# Mutating a minibinder against a DinB-like protein

The target is a DinB-like domain-containing protein from Bacillales.

Target sequence: MSLHPMVLSAKKMIREAFEGPVIPVKETAFTNREASSGIFGVLENLSPEKASQDVNGTTAAAHIDHIRYYIWGTNELLKTNKLPEMNWEQSWRIDSVDEAQWNKIKAELHKEYDFLMGEVEKIKSIDVHTNEVLGSLAHSAYHLGAVKQMLKALEK

Starting binder sequence: MSKFSEALQEMLKKAENFDEEQTEDLLEFIAAVFFEGAGGDFDPASDESFYRFLRQALEFFEEAAKRRAAS

Predicted structure:
Amino acid sequence: MSLHPMVLSAKKMIREAFEGPVIPVKETAFTNREASSGIFGVLENLSPEKASQDVNGTTAAAHIDHIRYYIWGTNELLKTNKLPEMNWEQSWRIDSVDEAQWNKIKAELHKEYDFLMGEVEKIKSIDVHTNEVLGSLAHSAYHLGAVKQMLKALEK
Amino acid sequence: MSKFSEALQEMLKKAENFDEEQTEDLLEFIAAVFFEGAGGDFDPASDESFYRFLRQALEFFEEAAKRRAAS
Repeated sequence: MSLHPMVLSAKKMIREAFEGPVIPVKETAFTNREASSGIFGVLENLSPEKASQDVNGTTAAAHIDHIRYYIWGTNELLKTNKLPEMNWEQSWRIDSVDEAQWNKIKAELHKEYDFLMGEVEKIKSIDVHTNEVLGSLAHSAYHLGAVKQMLKALEK
Repeated sequence: MSKFSEALQEMLKKAENFDEEQTEDLLEFIAAVFFEGAGGDFDPASDESFYRFLRQALEFFEEAAKRRAAS
């Protein structure tokens, strides 16, 4: 059974947000053409110390943990057909991380991403599940952009 | 339900019969606008900001679609 175009395209764009462009590729949708331009590429070279540096009242670690939290909520909807109760204020509580916390956040984000990408393939029609998957795309793209700008600001 | 979520639902309804190219174009505008929406602003986006970003992406998509139809 073929995937709905919306599901296929959402999966493609979320993959670019996390993994960056597939090389070789003629063009990217929104990231740089480098393999390291997605969330995982950015995280690969980001120390817990740098992820904890304050830029305009927040940190890269906070943005990354918020992405993890949003996708976790989407995945709970996909697993249980019920959106969990979300505490959005609490999702911004992490400002700085030590090495253990950082490694845990990165590992959990990877796990949530893998689950999402597997579950998206099961969506047969456009419904509330698709709505939350698109929300995950929007949040992943936004926070990737924010983190890249924060890291650029720190490169002095 | 948030304004952003309601706008997504409206968009999905309008796009339900889009072919692969139309759908890919729509989602490319969405991803690009949200990626660029963080500009120099590092604060968490609000529901109102996400609604505004989605509206902007839809406007860009609609404008691009009009130019294609006119050619």

Every structure and binding effect described here is a computational prediction, not a measurement.

Round 1. Is mutating the binder's E to K at position 62 likely to strengthen binding? Prediction: No, it probably weakens it greatly. E62, in helix 3, has no steady contact with the target, yet the variant cannot be placed reliably. The contacts do not explain why this charge reversal matters.

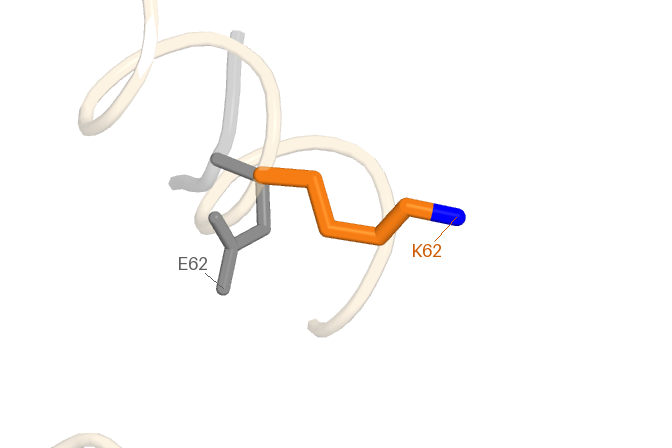
E to K at position 62, overlaid on the earlier design's pose, with the old side chain gray, the new one orange and no target residue (blue in close-ups) near enough to draw. Only one of the repeated predictions is pictured each time, with dashes for its possible hydrogen bonds; only those that persist from model to model count as bonds in the text.

Round 2. Should I expect L to Y at position 8, with F to Q at 42, to leave binding intact or change it? Prediction: Change it, much for the worse. L8 in helix 1 rests against target N131 and L134, while loop residue F42 has no steady partner. No dependable binding pose remains. Tyrosine may crowd the site, but either mutation could be responsible.

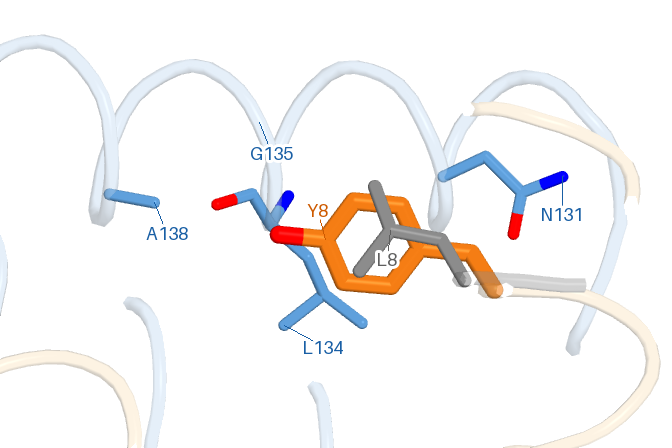
L to Y at position 8, with target N131, L134, G135 and A138.

Round 3. Tighter or looser binding after Q to L at position 9 and A to N at 45? Prediction: Much looser. Q9 in helix 1 has a hydrogen bond with target N131 that involves backbone, and loop residue A45 makes no lasting contact. The variant's placement is uncertain. Removing the polar glutamine may hurt, though its effect is not isolated.

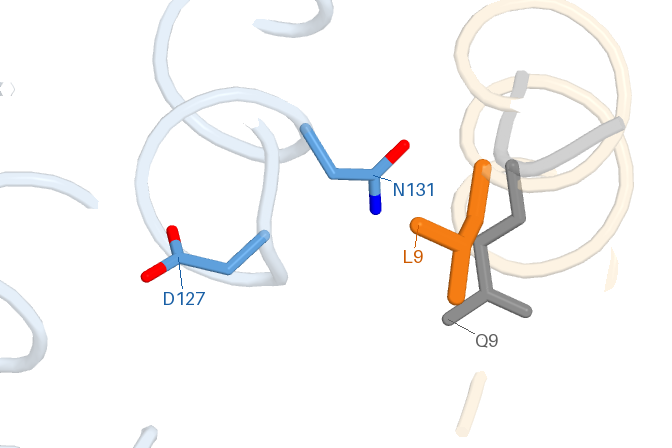
Q to L at position 9, with target D127 and N131.

Round 4. Is P to K at position 44 likely to strengthen binding? Prediction: No, it probably weakens it sharply. In the binder's loop, P44 lies against target W92, and with lysine no convincing complex forms. This parent sequence may rely on proline to keep the loop in shape.

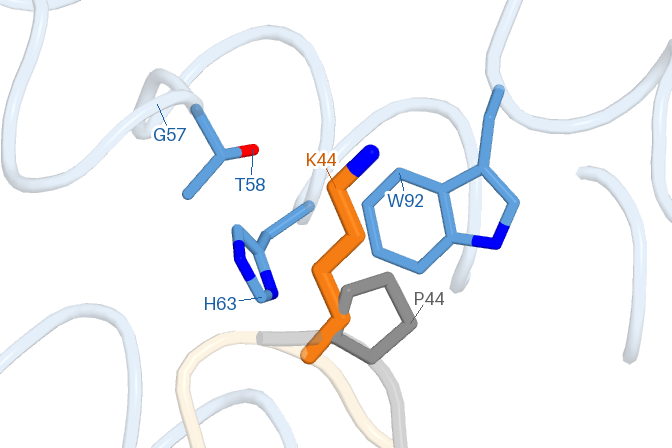
P to K at position 44, with target G57, T58, H63 and W92.

Round 5. Would E to Y at position 24 and F to L at 35 preserve binding or change it? Prediction: Change it, much for the worse. Both sit in helix 2. Y24 touches target K12 and M13 and gains a backbone hydrogen bond with S9, but loses glutamate's salt bridge to K12. L35 keeps most of phenylalanine's neighbors but no longer reaches target K148. Either loss could matter.

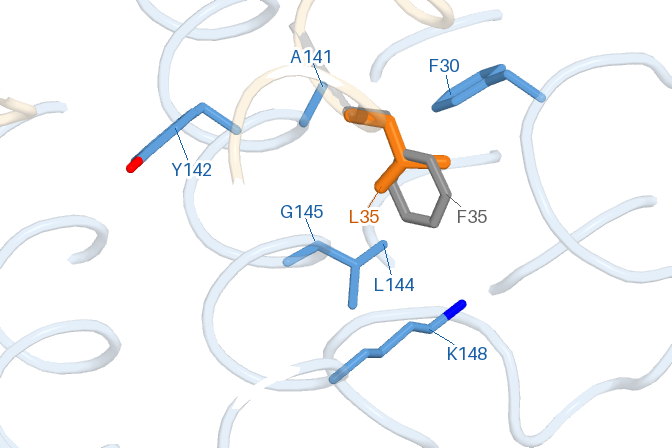
F to L at position 35, with target F30, A141, Y142, L144, G145 and K148.

Round 6. Tighter or looser binding after A to P at position 45? Prediction: Tighter. Where alanine has no steady contact, proline nestles against target Y142 and H143. Binder F42 also gains target A146, although binder F35 and A38 lose some packing. Proline's ring plausibly suits these aromatic neighbors and stiffens the loop. This variant becomes the parent sequence.

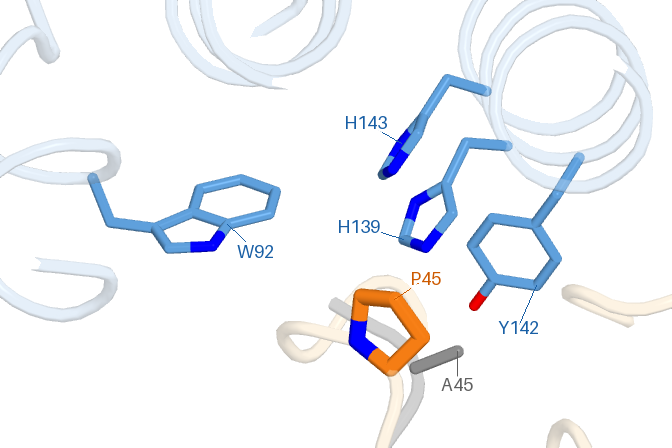
A to P at position 45, with target W92, H139, Y142 and H143.

Round 7. On this parent sequence, is P to K at position 44 likely to strengthen binding? Prediction: No, probably neutral. Lysine takes over the contact with target W92, and binder D43 gains a backbone hydrogen bond with target Y142. The contrast with round 4 suggests that P45 now steadies the loop enough to tolerate lysine. The parent sequence keeps P44.

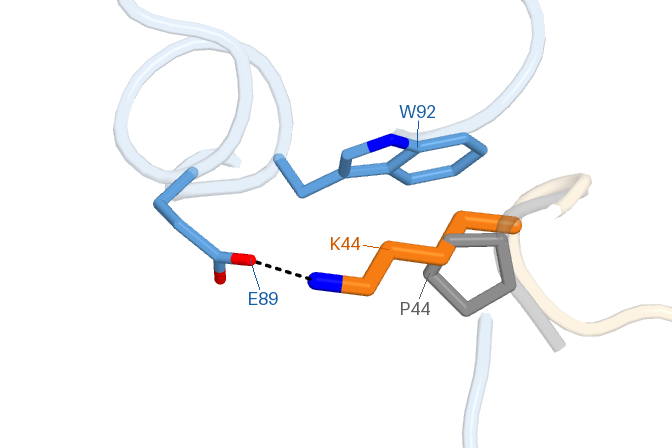
P to K at position 44, with target E89 and W92.

Round 8. Should I expect F to L at position 50 to leave binding intact or change it? Prediction: Change it, greatly for the worse. F50 in helix 3 covers target A138, H139 and Y142, and with leucine the binder finds no reliable position. This patch seems to need a broad aromatic face, which a smaller hydrophobic side chain cannot supply.

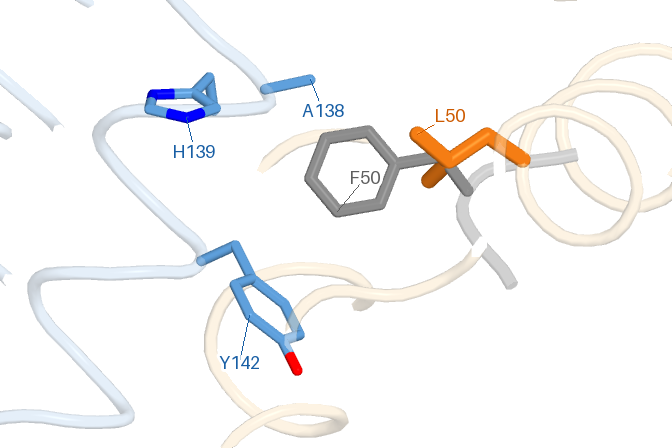
F to L at position 50, with target A138, H139 and Y142.

Round 9. Tighter or looser binding after L to I at both positions 12 and 26? Prediction: Far looser. L12 in helix 1 fits among target M6, I126, T130, N131 and L134, while L26 in helix 2 only grazes target M6. The variant has no trustworthy pose. Isoleucine branches closer to the backbone, which could spoil the fit or the helix at either site.

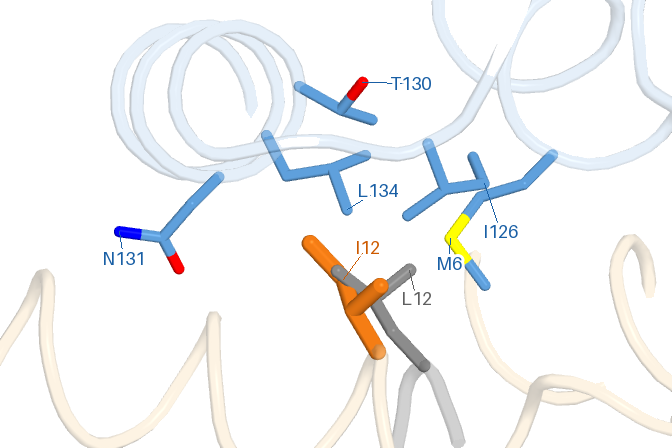
L to I at position 12, with target M6, I126, T130, N131 and L134.

Round 10. Are T to A at position 23 and D to G at 43 likely to strengthen binding? Prediction: Yes, likely. In helix 2, A23 keeps threonine's contacts with target P5 and M6, and binder A15 and L26 now settle against M6 too. In the loop, G43 only brushes target T58 and Y142, much as aspartate brushes Y142. Alanine may allow closer packing, or glycine may ease the loop's turn. Both join the parent sequence.

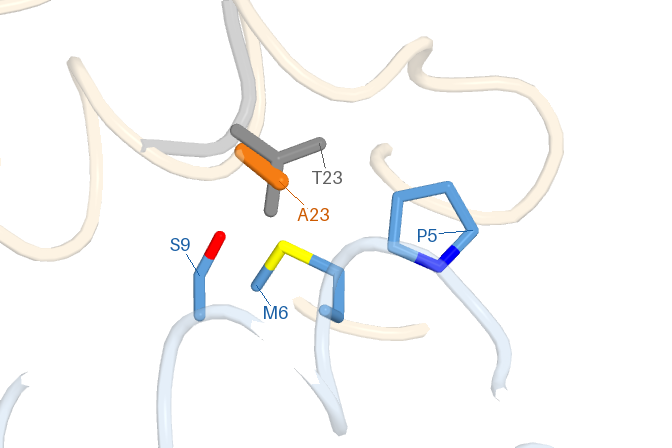
T to A at position 23, with target P5, M6 and S9.

Round 11. Would G to L at position 39 preserve binding or change it? Prediction: Leave it intact. This loop position barely meets target Q149 with either residue, so the added hydrophobic bulk apparently finds nothing to fill. The parent sequence keeps glycine.

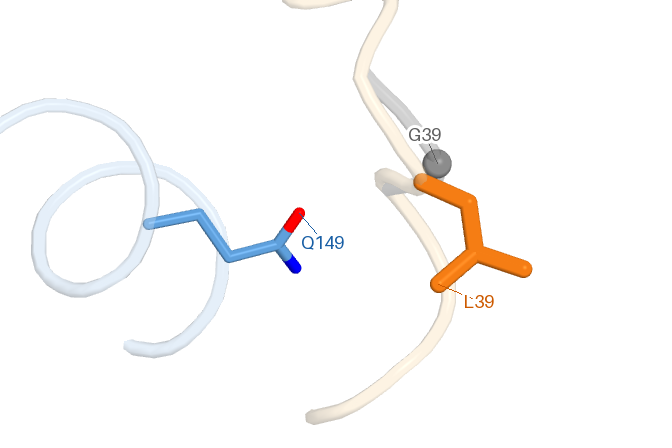
G to L at position 39, with target Q149.

Round 12. Tighter or looser binding after A to E at position 31 and P to E at 45? Prediction: Much looser. A31 in helix 2 sits against target F30, and P45 by now touches target W92, Y142 and H143. The variant cannot be positioned with confidence. Charged glutamate probably suits these aromatic surroundings poorly, but the two effects cannot be separated.

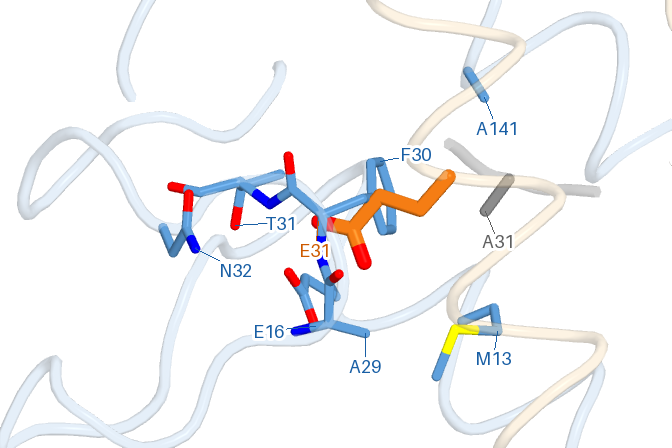
A to E at position 31, overlaid on the earlier design's pose, with target M13, E16, A29, F30, T31, N32 and A141.

Round 13. Is P to G at position 44 likely to strengthen binding? Prediction: No, it probably weakens it. Glycine only skims target W92 and Y142, and binder P45 loses W92 as well. Since lysine is tolerated beside P45, the position seems to need a side chain that reaches the tryptophan, though not necessarily proline.

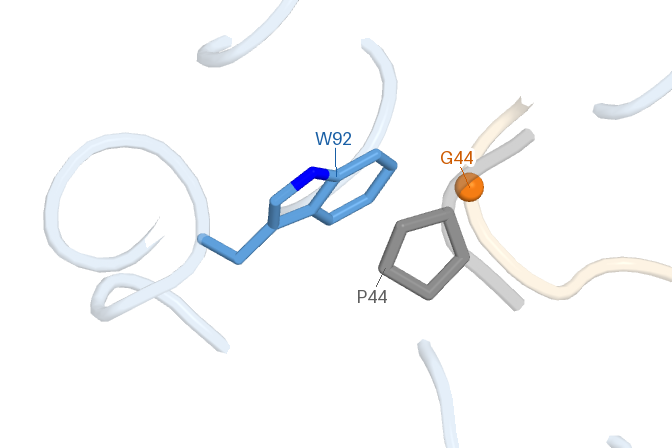
P to G at position 44, with target W92.

Round 14. Should I expect L to F at position 27 to leave binding intact or change it? Prediction: Change it, much for the worse. L27 in helix 2 is tucked among target M6, S9, A10 and L134, and phenylalanine leaves no credible pose. The ring is probably too bulky for this space between target helices.

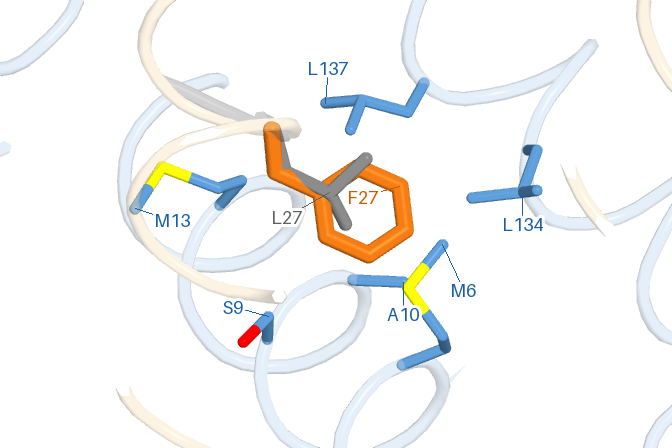
L to F at position 27, with target M6, S9, A10, M13, L134 and L137.

Round 15. Tighter or looser binding after D to N at position 19 and A to K at 70? Prediction: Neither, really. Loop position 19 only grazes target P5 before and after, and position 70 in helix 3 has no steady target contact either way. Both seem peripheral, and neither mutation is kept.

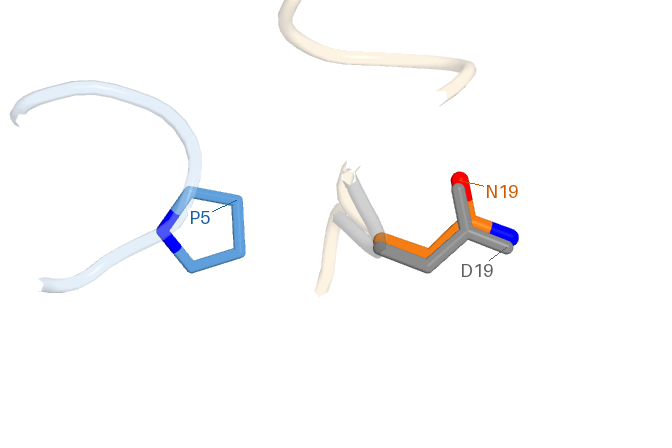
D to N at position 19, with target P5.

Round 16. Is G to Y at position 37 likely to strengthen binding? Prediction: No, it probably weakens it. At the end of helix 2, tyrosine makes only slight contact with target Y142, as glycine does. Binder F35, A38 and G43 gain contacts, but G40 loses its backbone hydrogen bond with target N56. The ring may disturb the following loop.

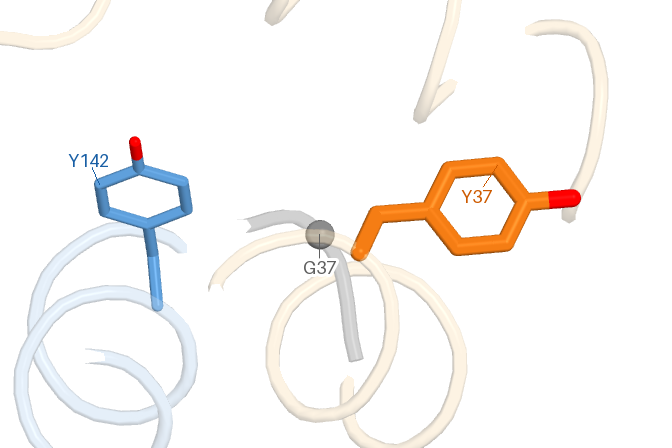
G to Y at position 37, with target Y142.

The best design comes from round 10 and carries T to A at position 23, D to G at 43 and A to P at 45. It is predicted to bind far better than the starting binder, with a confidently modelled interface.

Final binder sequence: MSKFSEALQEMLKKAENFDEEQAEDLLEFIAAVFFEGAGGDFGPPSDESFYRFLRQALEFFEEAAKRRAAS

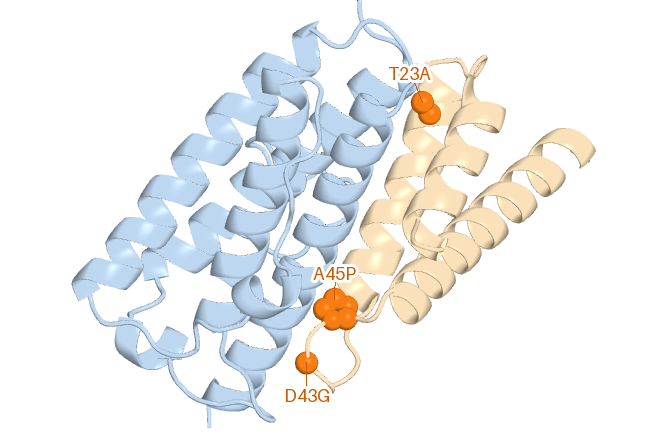
The final complex, with the target pale blue, the binder pale orange and side chains that differ from the start as orange spheres.

What does this target want from a binder? The predictions favor closely fitted hydrophobic side chains: leucine at binder position 27 and aromatic F50 against target A138, H139 and Y142. Paired mutations suggest, less firmly, keeping L8 and L12 near target L134, polar Q9 by N131, E24 for its salt bridge to K12, and small A31 and aromatic F35 against F30. Binder F34 and F53 also rest on target Y142, though neither is tested.

In the binder's loop, the predictions favor proline at 45 against target W92, Y142 and H143, and a side chain at 44 that reaches W92. They also favor A23 and G43 as a pair. They argue against extra bulk at 27 or 37, leucine at 50, glycine at 44, glutamates at 31 and 45 together, and lysine at 62, even though that position has no steady contact with the target.